Engineer: The target is an acyl carrier protein from Dactylosporangium: MSTPTTTEHAVAELLREVTGEDAEWLAGIGPATRLDGDLFLDSIEVAALAGRLTDVFGVDFAGHVAGLELEALLTLSVADVASYVDASGGSA

The starting nanobody, numbered sequentially, is: QVQLQESGGGLVQAGDSLRLSCAASGRTISNKIVGWFRQAPGKEREFVAGISARRGSTHYADFVKGRFTISRDNVKNTVYLQMNSLKPEDTAVYYCAARDLFLGDVFSEDWEYWGQGTQVTVSS

In silico complex, binder last:
């Protein structure tokens, strides 16, 4: 098990925030956790996450998601989101 | 099949409140993503607010700025948009829309079911 990066941890907390879930739910999230298959997010929650990612990191996650092929979208993990944030120069 | 009908629109003054309703028939929308969109004359239709199917998580367009609240009443098979502190720029036809769970772009017009719309007019 790898230790989550600072960005991965921030993404997981934003996921808890946009879903309204609790600390136990957050504790179960790791870098390989999938937004669809593991957390069952729908597009409203992804849009909320994208908005928070813009607020915190200044990145356009909504535009990124719109460009993904279906397979990539369905398997999108916390690590994938964090990698996009880091690649877009959003790490603090 | 799902049929959506908006109601609650009308003519109000700036600062007033309105509550829009989106009543569904045919099948329940309790397991569907529901969103509100609006279209002003000469402008493209734009997302206003949405509510998730499973958790009832909500998301709002930036221009809402805390003035609108989306909510769901599964017993009545109805979704609401409470609109407070209305401004003339909120004048538009408001549409509700629904679709099955899908991880994708909520801002697109790619929704399965649409209502016919209800007019909201805010005078200064």
């Amino acid at each position: 098990m790898s230790t989550p990066t600072t960005t991965e941890h921030a993404v997981a907390e934003l996921l808890r925030e946009v879903t309204g879930e609790d600390a136990e739910w957050l504790a179960g999230i790791g870098p390989a956790t999938r937004l669809d298959g593991d957390l069952f997010l729908d597009s409203i929650e992804v849009a909320a996450l994208a908005g928070r990612l813009t607020d915190v990191f200044g990145v356009d996650f909504a535009g990124h998601v719109a460009g993904l092929e279906l397979e990539a979208l369905l398997t999108l993990s916390v690590a994938d989101v964090a990698s996009y944030v880091d690649a877009s120069g959003g790490s603090a | 099949q799902v049929q959506l009908q908006e109601s609650g629109g009308g003519l109000v003054q700036a600062g007033d409140s309105l509550r829009l309703s989106c009543a569904a028939s045919g099948r329940t929308i309790s397991n569907k993503i529901v969103g509100w969109f609006r279209q002003a004359p000469g402008k493209e239709r734009e997302f206003v607010a949405g509510i998730s199917a499973r958790r009832g998580s909500t998301h709002y367009a930036d221009f809402v700025k805390g003035r609108f609240t989306i909510s769901r009443d599964n017993v009545k098979n109805t979704v609401y948009l409470q609109m407070n502190s209305l401004k003339p720029e909120d004048t538009a036809v408001y549409y509700c829309a629904a679709r099955d769970l899908f991880l994708g772009d909520v801002f697109s017009e790619d929704w399965e079911y649409w209502g016919q719309g209800t007019q909201v007019t805010v005078s200064s």

Analyst: All structures and outcomes here are model predictions, with no experimental test behind them.

Engineer: What does G104I do? The binder's G104, in CDR3, only grazes the target's S43 and L73.

Analyst: It performs about the same in silico, so the starting design remains the template. I104 just brushes target L73, probably burying too little surface to matter, and binder S57 loses its hydrogen bond to the backbone of target V18.

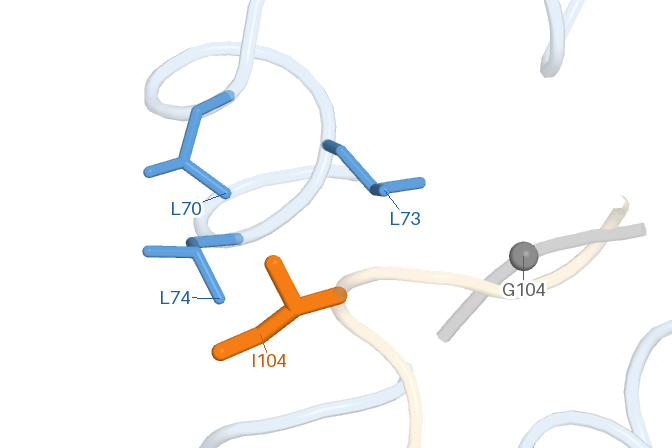
G104I near target L70, L73 and L74, with the old side chain gray, the new one orange and target residues blue. The close-ups each come from a single predicted structure, whose polar contacts are dashed; some don't hold up in repeat predictions, and the text doesn't count them.

Engineer: And I33Y? This CDR1 isoleucine rests against target D42 and I44.

Analyst: That is expected to hurt badly. The model cannot place the binder reliably, so there are no new contacts to read. A tyrosine ring may be too large for the space isoleucine fills.

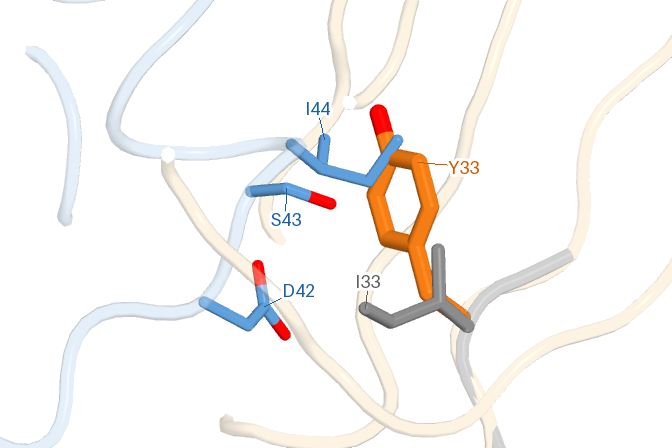
I33Y laid onto the template's pose, beside target D42, S43 and I44.

Engineer: What about L101P+L103P+G104I+D105E in CDR3? L101 touches target D42, and L103 lies against target D36, D42, V46 and L73. G104 makes its glancing contacts, and D105 has no steady partner.

Analyst: This design outperforms the template in silico and replaces it. P101 stays on target D42, while I104 takes over target D36, V46 and L73. P103 only skims target S43 and L70, and E105 skims S43. The prolines may stiffen the loop in a shape that lets isoleucine reach the surface. G104I did nothing alone, but the other mutations' roles cannot be separated.

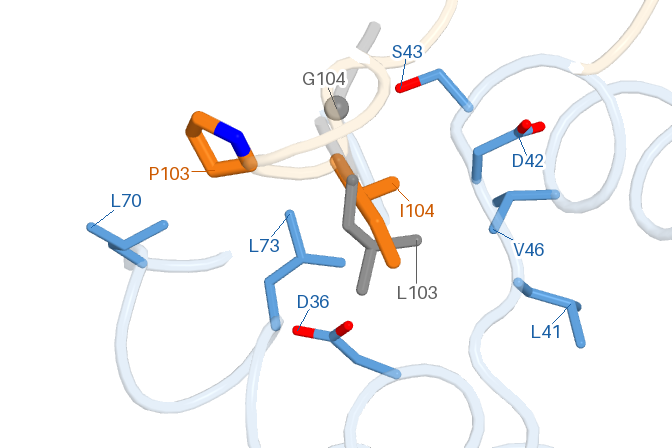
L103P and G104I among target D36, D42, S43, V46, L70 and L73.

Engineer: How does R99A fare? That CDR3 arginine has no consistent contact with the target.

Analyst: It is expected to be a stronger binder and becomes the template. A99 makes no steady contact either, but binder F102 now reaches target L74. The effect looks indirect, perhaps because a smaller side chain lets the loop settle differently.

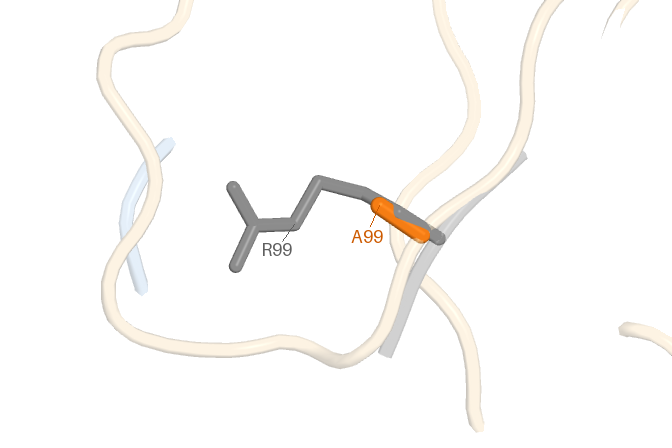
R99A, with no target residue close enough to be drawn.

Engineer: Take G50I+S52R in CDR2. G50 lightly touches target I44, and S52 sits against target I44 and E45.

Analyst: The pair underperforms by a wide margin in silico, with no dependable bound arrangement. Both mutations add bulk where the target's helix comes close, so crowding is plausible, though this design cannot show which is responsible.

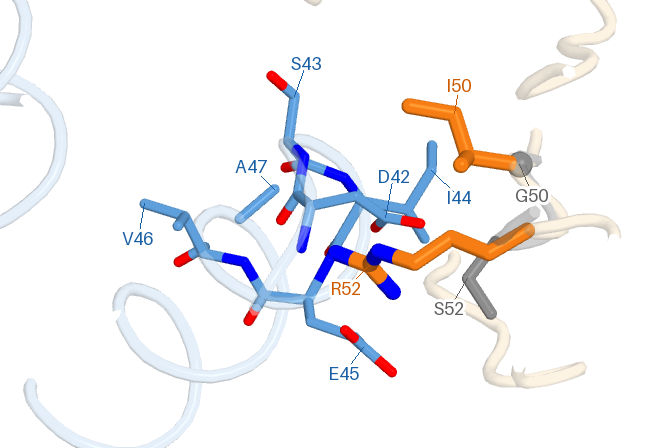
G50I and S52R laid onto the template's pose, along target D42 to A47.

Engineer: What happens with G50W+I51V+H59M+E105V? In CDR2, G50 and I51 graze target I44, and H59 covers target A47 and A48. In CDR3, E105 now brushes target A66.

Analyst: This is expected to be a much weaker binder, and its position on the target is uncertain. Tryptophan in place of glycine could well obstruct target I44, but the other mutations may contribute.

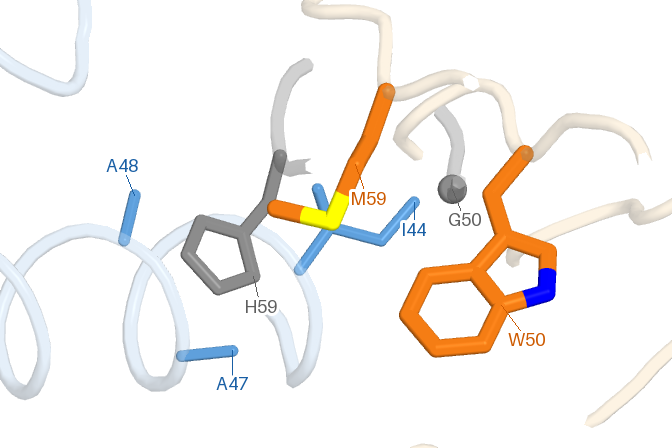
G50W and H59M near target I44, A47 and A48.

Engineer: And R54Q+R55Y, also in CDR2? R54 lies on target F40. R55 rests against target T19 and E45, forms salt bridges with E21 and E45, and hydrogen bonds to the target backbone at L39 and F40.

Analyst: In silico it underperforms severely. Q54 only skims target L39, F40 and D42, and Y55 is left leaning on target E21. Neutral tyrosine cannot form arginine's salt bridges, and the backbone bonds vanish too. That probably costs a lot, although the looser contact at 54 could also matter.

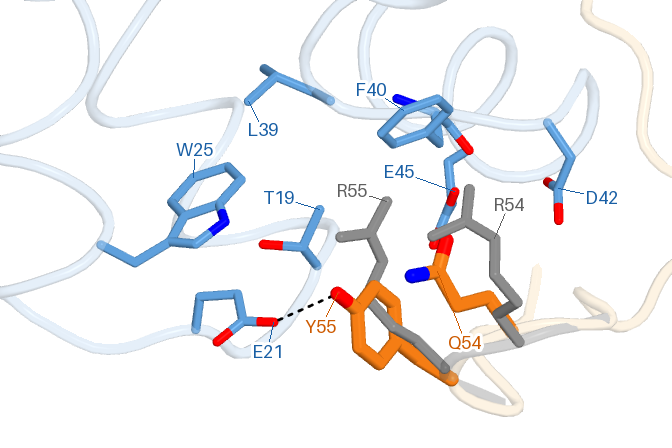
R54Q and R55Y with target T19, E21, L39, F40, D42 and E45.

Engineer: What does S57R do? This CDR2 serine touches target E45 and hydrogen bonds to it.

Analyst: It is expected to hurt greatly, and no trustworthy complex emerges. A positive charge might seem to suit glutamate, but binder R55 already pairs with target E45. Another long cation could crowd or repel it.

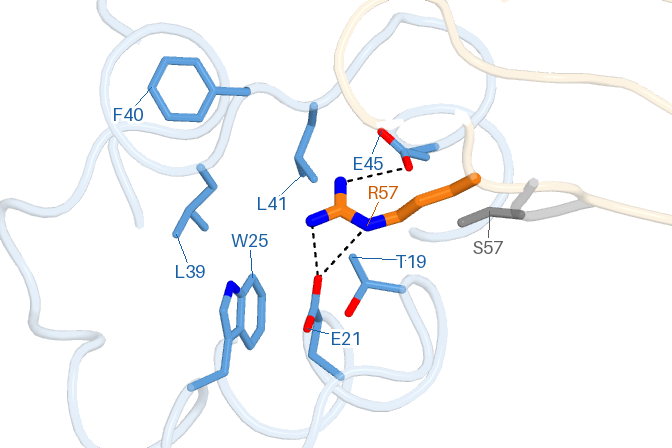
S57R near target T19, E21, F40 and E45.

Engineer: Consider I33P+S57D+P103R+I104V. I33 contacts target D42 and I44, and S57 bonds to target E45. In this template, P103 rests on target L70, and the backbone of I104 hydrogen bonds to target S43.

Analyst: The combination underperforms heavily in silico. R103 and V104 keep those contacts, but P33 retains only target D42. D57 sits against target T19 and E45, bringing two negative charges together. Binder S52 gains a hydrogen bond to target E45, while P101 comes off target D42. Charge repulsion and the lost cover on target I44 are likely causes, though neither is isolated.

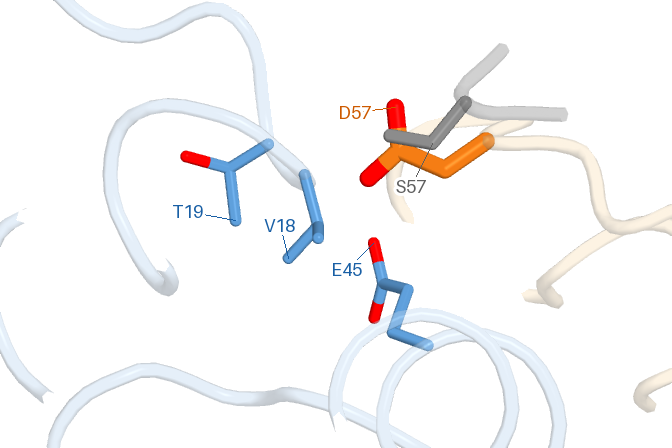
S57D beside target V18, T19 and E45.

Engineer: What about R55Y+P101T+F102I+F107H? R55 has its salt bridges and backbone bonds. In CDR3, P101 touches target D42 and bonds to S43 through its own backbone. F102 spreads over target D36, D42, S43, L73 and L74, and F107 meets target A47.

Analyst: A far weaker binder is expected. Y55 nestles against target T19, E21, W25 and L41 and keeps the bond to L39, but has no salt bridges. T101 grazes target D42, I102 grazes S43, and H107 has no steady partner. Binder S52 trades its packing on target E45 for a hydrogen bond. Both loops lose contacts, so the damage may be shared.

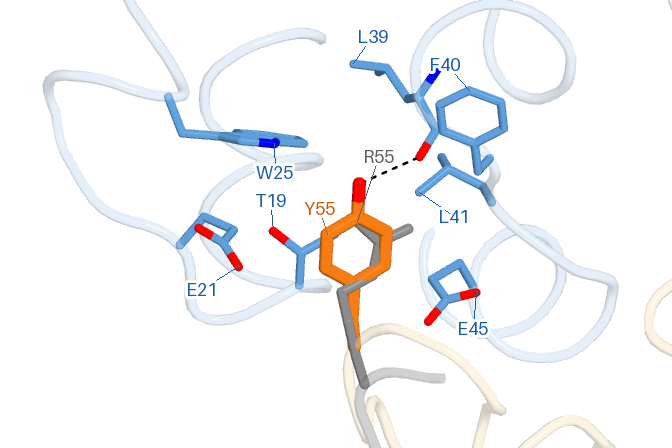
R55Y among target T19, E21, W25, L39, L41 and E45.

Engineer: How does G50I fare alone, given the glycine's faint contact with target I44?

Analyst: It is expected to hurt severely, again leaving no reliable placement. This mutation is therefore enough to account for the result of G50I+S52R. Glycine probably matters for the room it leaves target I44, which fits the design with tryptophan there too.

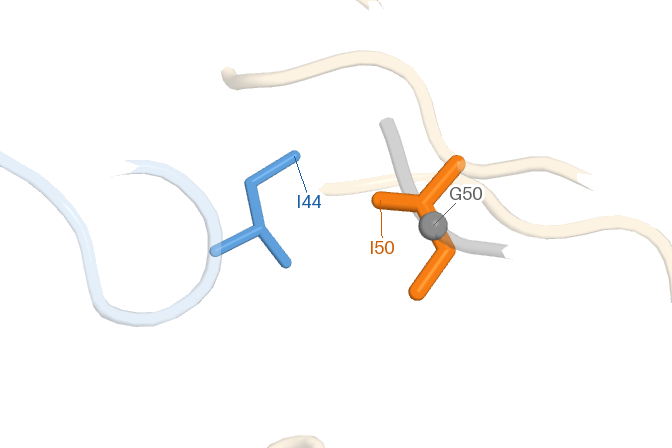
G50I next to target I44.

Engineer: And R55V+S57G? Both original residues engage target E45, and R55 also reaches target T19, E21 and the L39 and F40 backbone.

Analyst: The design underperforms sharply in silico. V55 merely brushes target T19, and G57 brushes V18 and I44. Binder S52 gains hydrogen bonds to target D42 and E45, R54 shifts from target F40 to T19, and V106 leaves target S43. The new bonds apparently cannot make up for the lost polar network.

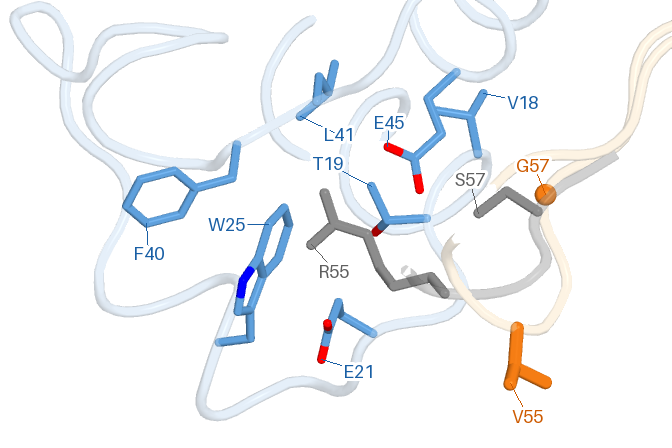
R55V and S57G near target V18, T19, E21, F40 and E45.

Engineer: What does D100R+F107Y do in CDR3? D100 has no steady target contact, and F107 lies against target A47.

Analyst: It is expected to help, and it becomes the template. The contacts do not explain why: R100 has no steady partner, Y107 only skims target A47, and binder P101 loses its contact with target D42. Swapping a negative charge for a positive one may suit this acidic target, but neither mutation appears alone.

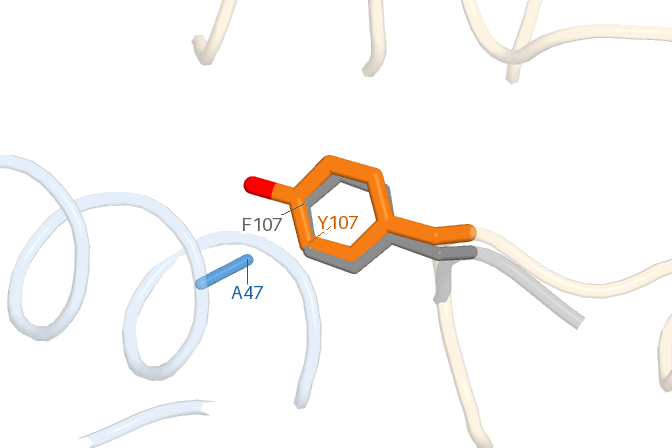
F107Y beside target A47.

Engineer: What about I104F? The isoleucine's backbone hydrogen bonds to target S43.

Analyst: This is expected to be a much weaker binder. F104 settles on target V46 and L73, but the backbone bond disappears, and binder F102 loses target D42, S43 and L73. The ring seems to win its hydrophobic contacts by displacing a more useful neighbor.

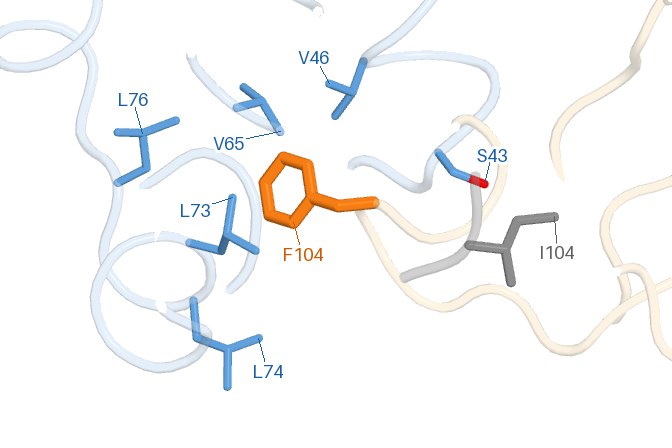
I104F near target S43, V46, L73 and L74.

Engineer: And S57N, replacing the serine that bonds to target E45?

Analyst: Little change is expected, so the template stays. N57 keeps that bond, touches target T19 and hydrogen bonds to the target backbone at V18 and T19. Binder S52 picks up target I44, and E105 picks up target A66. A compact, neutral polar residue seems acceptable here, but the extra contacts bring no clear gain.

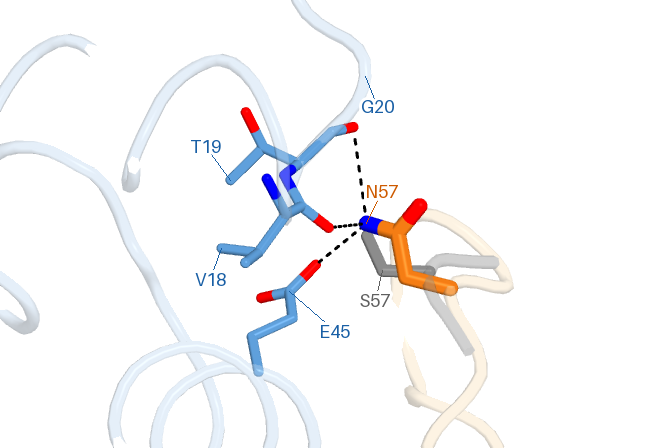
S57N with target V18, T19, G20 and E45.

Engineer: What happens with R54F+R55W+P101L+Y107G? R54 rests on target F40, and R55 holds its network around target E21 and E45. P101's backbone bonds to target S43, and Y107 grazes target A47.

Analyst: It underperforms drastically in silico, and the model finds no convincing way to seat it. Tryptophan cannot supply the salt bridges at 55, and leucine may loosen CDR3. Every design replacing R55 fares badly, though each carries other mutations too.

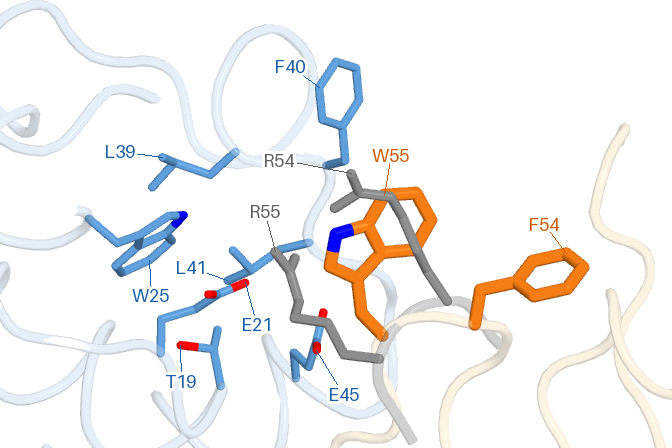
R54F and R55W laid onto the template's pose, near target E21, W25, F40 and E45.

Engineer: Which design comes out best?

Analyst: The one carrying R99A+D100R+L101P+L103P+G104I+D105E+F107Y, all in CDR3. It far outperforms the start in silico, with a confidently predicted interface: QVQLQESGGGLVQAGDSLRLSCAASGRTISNKIVGWFRQAPGKEREFVAGISARRGSTHYADFVKGRFTISRDNVKNTVYLQMNSLKPEDTAVYYCAAARPFPIEVYSEDWEYWGQGTQVTVSS

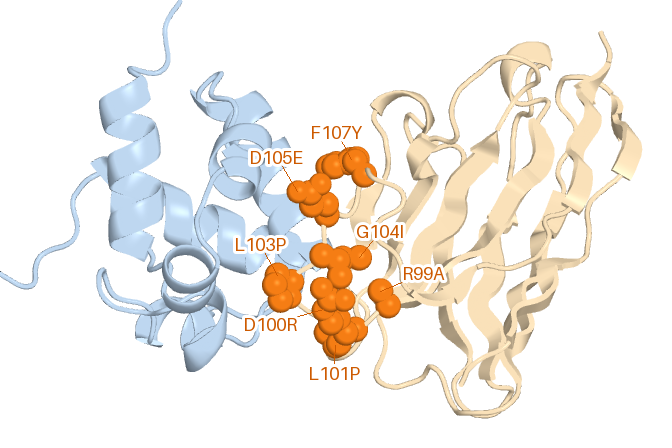
The final complex, with the target pale blue, the binder pale orange and the side chains that differ from the start as orange spheres.

Engineer: So what does this target want from a binder?

Analyst: The predictions favor a close fit around target D42 to A48. In CDR2, that means arginine at 55 for target E21, E45 and the L39 and F40 backbone, with serine or asparagine at 57 bonding to E45. Binder R54 covers target F40, A53's backbone bonds to D42, and H59 covers A47 and A48. Target I44 suits the aliphatic I33 and the room left by G50, with binder V106 and W111 alongside.

In CDR3, the predictions favor alanine over arginine at 99 and the proline-containing loop as a whole. It presents the backbones of P101 and I104 to target S43 and lays aromatic F102 across target D36, D42, S43, L73 and L74.

They disfavor bulk at binder position 50, tyrosine at 33, arginine at 57 and phenylalanine at 104. With less certainty, they also argue against replacing R55 or placing an acid beside target E45.